# Side-chain swaps in a minibinder against a DUF6898 protein

The target is a DUF6898 domain-containing protein from Alphaproteobacteria.

Target sequence: MKEVILEFIVHGSYVKVSAVDPVSGTEVSIVGDRKAEQSYLESVATKKLAMVLKKNAQVRGHGFSSDSC

Starting binder: SNESEAAGFLSREEMARESKGFVEFLRKNFPDPKSRREIERVERLAPEVVRELSEEAFGEVIRILTKLAQKYPEYEEEFQDFLEAMYDFLEKNQ

Modelled complex:
């Protein structure tokens, strides 16, 4: 797939995983069990990012905020 | 709505209601006996997260739901929506 920036933030027994698309700057996050396989957690985060990017490409918010200023 | 117009986070009462609704969702969609036992544990733990702000209880909820999500990947979005709402609730109230 395309490049994705992943960040893992540990909160004791669970972890927050952020996925960022470097082209658009879009960021999503998921939470998961710290003991889960890292590849699983990465797939959940990247799948969520892909889903959000697809929705953003379809919706009219593409240039919305830059025009209103 | 009453308090959560554009904030994107839930009050304590809303989080409690959301948790009950999520447990009902789990019961409807995961009828097998092993899942039922895990769902009952989530039902007991959610009030500890909401009323007592227990990070330990939240960690257990995450562990249980992560295992369920691995078995039923078609519901992964619903699990993450709930977990993120609960995470945000805890951050707000700490």
């Amino acid at each position: 797939m395309k490049e994705v920036i992943l960040e893992f933030i540990v909160h004791g027994s669970y972890v927050k995983v952020s996925a960022v698309d470097p082209v658009s700057g879009t960021e999503v996050s998921i939470v998961g069990d710290r003991k889960a396989e890292q590849s699983y957690l990465e797939s959940v985060a990247t799948k969520k990012l892909a889903m959000v990017l697809k929705k953003n490409a379809q919706v009219r918010g593409h240039g919305f905020s830059s025009d209103s200023c | 709505s009453n308090e959560s117009e554009a904030a994107g986070f839930l009050s304590r009462e809303e989080m409690a209601r959301e948790s009950k609704g999520f447990v009902e969702f789990l019961r409807k969609n995961f009828p097998d006996p092993k899942s039922r036992r895990e769902i009952e544990r989530v039902e007991r733990l959610a009030p500890e997260v909401v009323r007592e702000l227990s990070e330990e209880a939240f960690g257990e909820v995450i562990r249980i739901l992560t295992k369920l999500a691995q078995k039923y990947p078609e519901y992964e979005e619903e699990f993450q929506d709930f977990l993120e709402a609960m995470y945000d609730f805890l951050e707000k109230n700490q």

Every structure and binding change described here is a computed prediction, and none has been measured.

1. The first swap is I62V, and the predicted outcome is a large gain of affinity. On the binder's helix 3, valine sits against target Tyr14, Val31 and Gly32, just as isoleucine does, while binder Phe58 now also reaches target Val31. Valine keeps the branched shape with one carbon fewer, which probably lets the helix settle more snugly onto the target's strands. This becomes the working design.

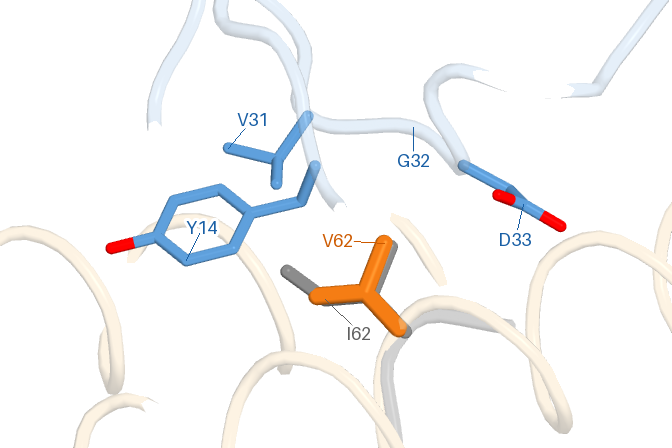
I62V, with the old side chain in gray, the new one in orange, and target Tyr14, Val31, Gly32 and Asp33 in blue. Dashes in these pictures mark polar contacts in a single prediction; the text follows the consensus of the predictions, so the two can differ.

2. The N2Y+V62L change seems, in the model, to hurt badly. Binder position 2 is in a loop and has no lasting target contact either way. Leu62 keeps valine's partners and adds target Asp33, but binder Arg63 loses its contact with Asp33, binder Thr66 its hydrogen bond to that residue's backbone, and binder Glu55 its hydrogen bond to target Tyr14. Crowding by the longer leucine is the likelier cause, though it isn't tested alone. Both swaps are dropped.

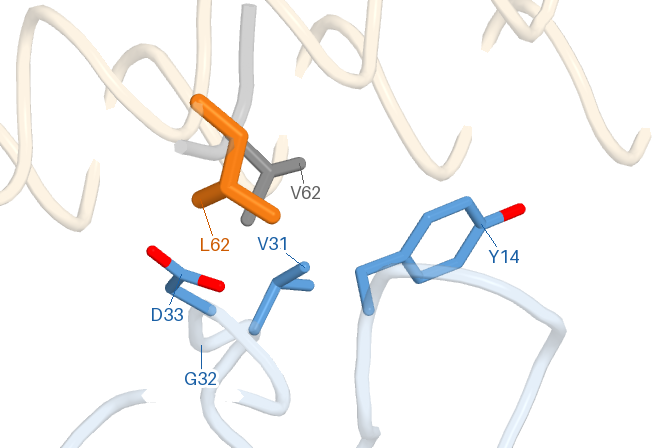
V62L beside target Tyr14, Val31, Gly32 and Asp33.

3. Introducing E3N into the binder leaves its predicted affinity about where it is. Neither glutamate nor asparagine engages the target steadily from this loop, so the charge appears to matter little. The working design keeps Glu3.

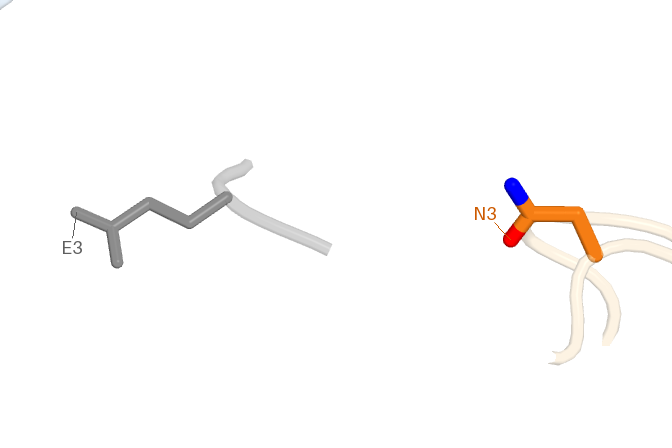
E3N, with the old binder overlaid on the new pose and no target residue near enough to draw.

4. Modelling E84Q+Y87F suggests roughly unchanged binding. On binder helix 4, Gln84 keeps the hydrogen bond to target Ser29 but gives up the salt bridge to Lys48. Phe87 lacks the hydroxyl that bonds to target His11, yet its ring still lies against His11, Tyr14, Lys16 and Val31. Ring packing may therefore matter more than either lost polar link. Neither swap is kept.

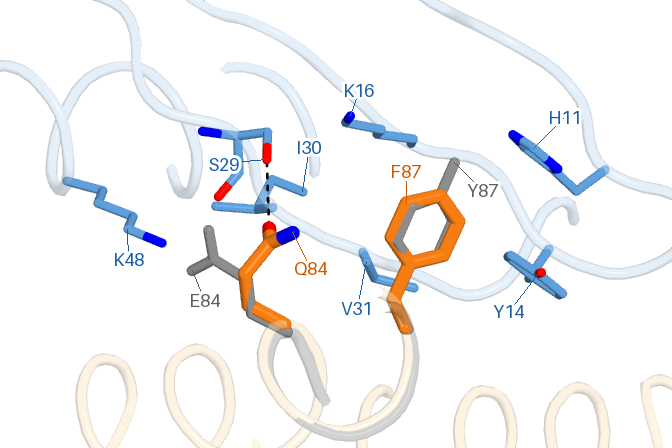
E84Q+Y87F among target His11, Tyr14, Lys16, Ser29, Val31 and Lys48.

5. For the F58I variant, the interface is predicted to bind far worse. Phe58, on binder helix 3, spans target Tyr14 and Val31, whereas isoleucine reaches only Tyr14. The hydrogen bond from binder Glu55 to Tyr14 also disappears. As a lone swap, this is good evidence that being hydrophobic isn't enough here, and that the reach of the flat ring probably matters. Phe58 stays.

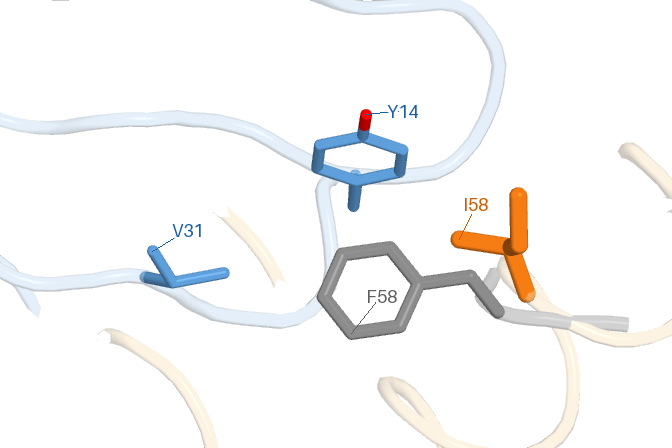
F58I next to target Tyr14 and Val31.

6. With G59M+E77V, predicted binding weakens sharply. Gly59 on binder helix 3 only grazes target Ser13 and Tyr14, while methionine presses on Ser13 and Asp33. On helix 4, Val77 keeps glutamate's contact with target Met51 and adds Lys48. The binder shifts: its Thr66 meets target Tyr40 and its Asp81 pairs with Lys48, but its Val62 leaves target Tyr14 and Val31, and its Glu55 loses the bond to Tyr14. Bulk at 59 plausibly pushes the helix out of place. The working design stands.

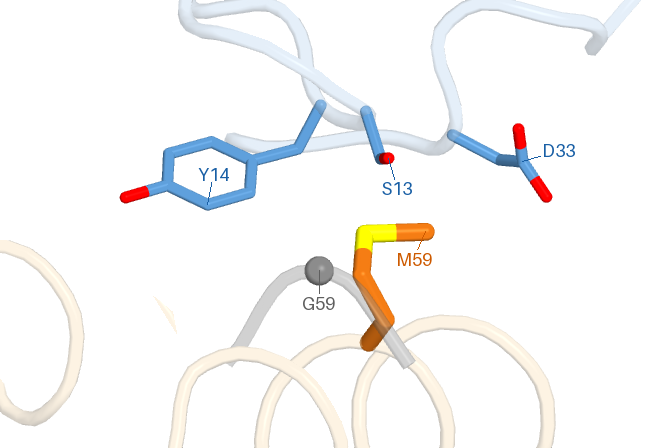
G59M with target Ser13, Tyr14 and Asp33.

7. Next is G59I+Q70K, and the predicted outcome is a large loss of affinity. Ile59 rests on target Ser13 and Tyr14, which glycine hardly meets, and Lys70, further along helix 3, contacts target Tyr40 as glutamine does. Binder Glu76 gains a hydrogen bond to Tyr40 and binder Glu84 a contact with target Ile30, while binder Glu77 loses target Met51. Filling the space at 59 is again the suspect, and the extra contacts don't compensate. Both swaps are discarded.

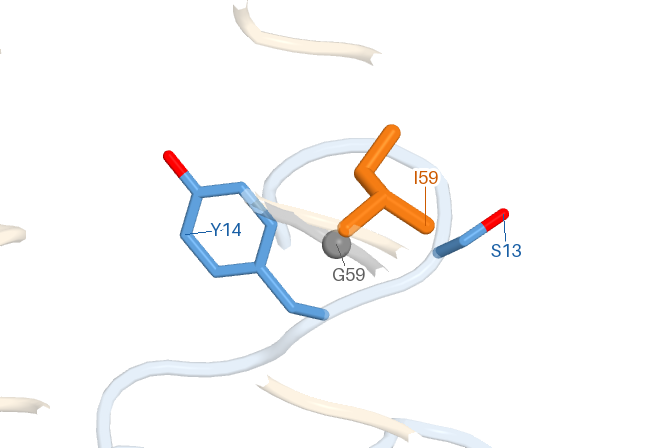
G59I beside target Ser13 and Tyr14.

8. The Q80S+Y87F change seems to do little to computed binding. Gln80 on binder helix 4 lies against target Ile30 and Val44 and hydrogen-bonds to the backbone of Val31, whereas the short serine merely brushes Ile30, Val44 and Lys48. Phe87 again keeps its packing without the bond to target His11. The contacts don't explain why these losses cost so little. The working design is unchanged.

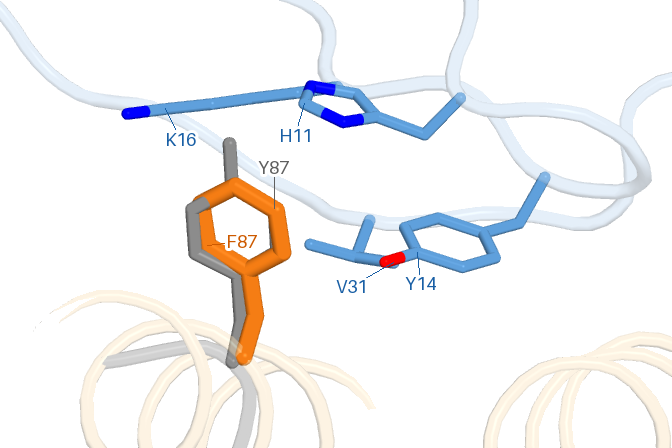
Y87F with target His11, Tyr14, Lys16 and Val31.

9. Introducing E55I+E84Q keeps the expected affinity about level. Ile55 on helix 3 can't make glutamate's hydrogen bond to target Tyr14 and only skims it. Gln84 again holds target Ser29 without the Lys48 salt bridge, and binder Glu77 slips off target Met51. The Glu55 bond thus looks dispensable, so its loss alone is unlikely to explain designs 2, 5 and 6. Neither swap is carried forward.

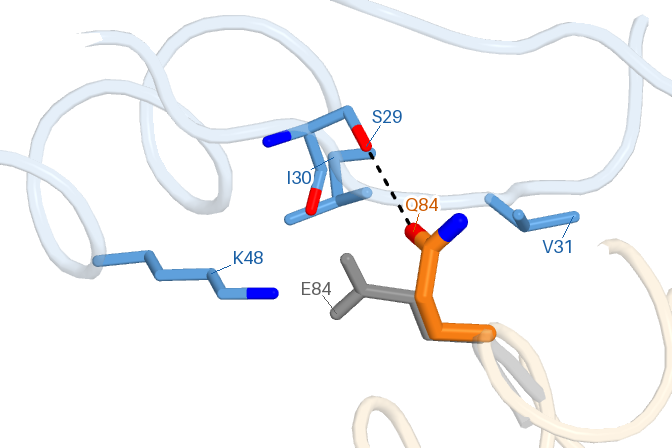
E84Q near target Ser29, Ile30, Val31 and Lys48.

10. Modelling A69Y+Q80I suggests poorer binding. Ala69 on helix 3 scarcely reaches target Tyr40, while tyrosine leans on it and hydrogen-bonds to the backbone of target Val31. Ile80 keeps target Ile30 and Val44 but loses glutamine's bond to that same backbone. Design 8 tolerates losing this bond, so the trouble may be the bulk of Tyr69 or the branched shape of Ile80. Both are left behind.

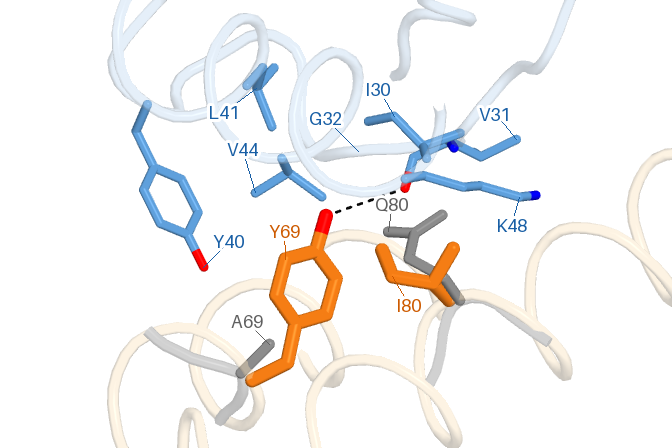
A69Y+Q80I among target Ile30, Val31, Tyr40 and Val44.

11. The S4A+L45A variant is predicted to bind better. Binder position 4 is in a loop and 45 is in helix 2, and neither has a stable target contact before or after, so the contacts offer no explanation. An indirect effect on the binder's own fold is possible. The pair joins I62V in the working design.

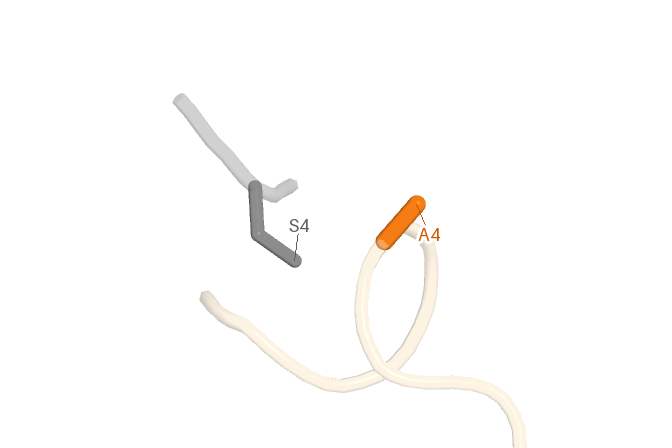
S4A, with the old binder overlaid on the new pose and no target residue within drawing range.

12. With E55Y+T66N, modelled binding weakens greatly. Both sit on helix 3. Tyr55 loses the hydrogen bond to target Tyr14 and makes only glancing contact, much as the tolerated isoleucine does. Asn66 keeps threonine's packing and backbone bond with target Asp33 and adds Gly32. These contacts don't account for so large a drop, though a poor fit of either new side chain could. Glu55 and Thr66 remain.

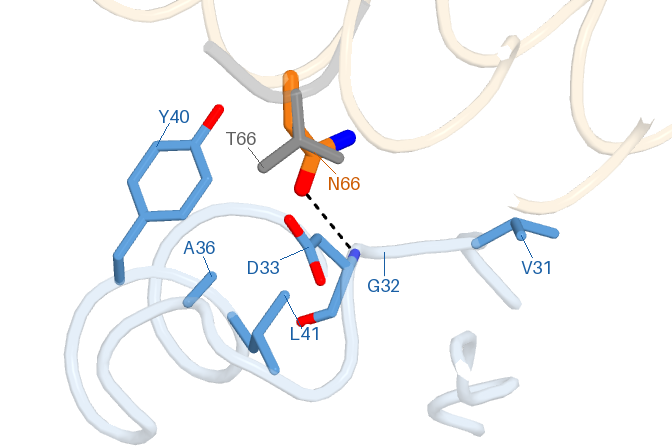
T66N with target Gly32, Asp33, Ala36 and Tyr40.

13. For E84V+E91R, the predicted outcome is a gain of affinity. Val84 trades the salt bridge with target Lys48 for nonpolar contact with Ile30. Further along helix 4, where Glu91 has no steady partner, arginine lies against target His11 and hydrogen-bonds to both His11 and Tyr14. A small hydrophobe suits an isoleucine neighbour, and a long hydrogen-bond donor can reach those polar rings, so either swap could be responsible. Both enter the working design.

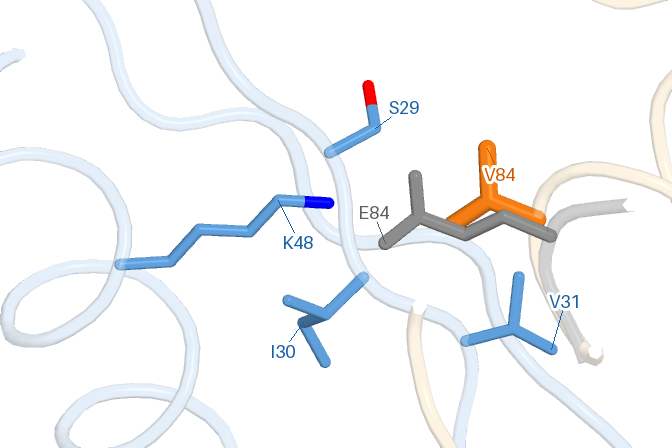
E84V beside target Ser29, Ile30, Val31 and Lys48.

14. The G59M+E76D change seems to hurt predicted binding a great deal. Met59 fills the space beside target Ser13 and Tyr14, and binder Arg63 loses target Asp33. On helix 4, the shorter Asp76 keeps the salt bridge to target Lys47 but no longer reaches Val44. That may contribute, although the thread shared with designs 6 and 7 is a large residue replacing Gly59. Neither swap is adopted.

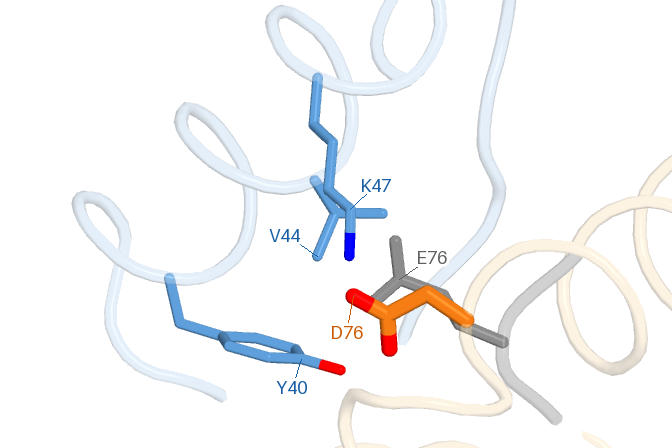
E76D with target Tyr40, Val44 and Lys47.

15. Introducing A69S+E77S leaves the computed affinity much the same. Ser69 turns alanine's faint contact with target Tyr40 into a hydrogen bond, and binder position 77 only grazes target Met51 with either side chain. The new bond may do little more than replace one to water. The working design stays as it is.

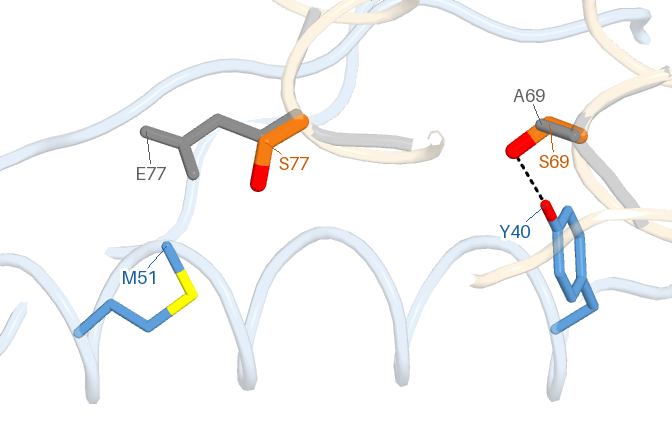
A69S+E77S near target Tyr40 and Met51.

16. Modelling Q80Y suggests essentially unchanged binding. Tyrosine keeps target Ile30 and Val44, adds packing with Val31 and Tyr40, and hydrogen-bonds to Tyr40 instead of the Val31 backbone. Binder Val62 gains target Asp33, binder Asp81 pairs with target Lys48, and binder Val84 moves from target Ile30 to Ser29. The site apparently has room for a ring but gains nothing overall from it, so Gln80 stays.

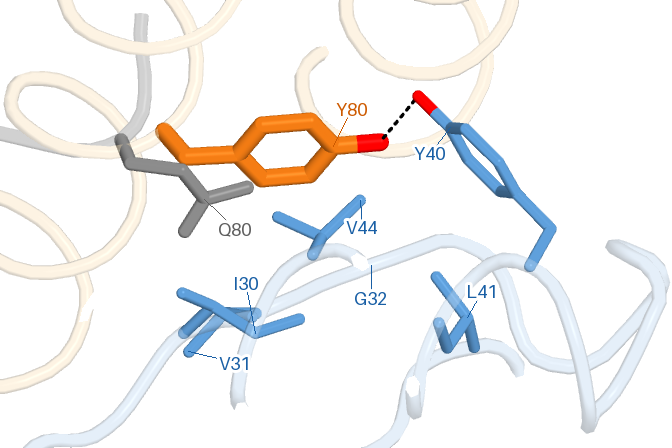
Q80Y among target Ile30, Val31, Tyr40 and Val44.

The best overall is design 13, which carries S4A+L45A+I62V+E84V+E91R. It is predicted to bind far better than the starting binder, and its interface is modelled with confidence.

Final binder: SNEAEAAGFLSREEMARESKGFVEFLRKNFPDPKSRREIERVERAAPEVVRELSEEAFGEVVRILTKLAQKYPEYEEEFQDFLVAMYDFLRKNQ

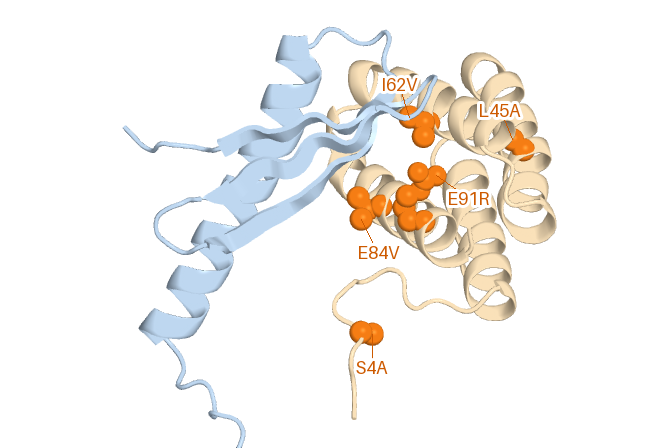
The final complex, with the target in pale blue, the binder in pale orange and side chains that differ from the start as orange spheres.

For this target, the predictions favor a close fit of binder helix 3 against target Tyr14, Val31 and Gly32. That means an aromatic ring at 58, a compact valine at 62 and probably glycine at 59. Binder Arg63 and Thr66 hold target Asp33, and binder Gln70 meets target Tyr40.

On helix 4, they favor a ring at 87, tyrosine or phenylalanine, over target His11, Tyr14, Lys16 and Val31. They also favor Val84 and Arg91 as a pair, the first on target Ile30 and the second bonding to His11 and Tyr14. Binder Glu76 spans target Val44 and Lys47, while binder position 80 accepts glutamine, serine or tyrosine. Away from the interface, alanines at 4 and 45 help together for unclear reasons.

The predictions argue against isoleucine at 58, a residue larger than valine at 62 and bulk at 59, although that last is only tested alongside other swaps. They also disfavor the pairs A69Y+Q80I and E55Y+T66N. Several individual hydrogen bonds and salt bridges come and go with little predicted effect, so the fit around binder positions 58, 59 and 62 is the first thing to protect.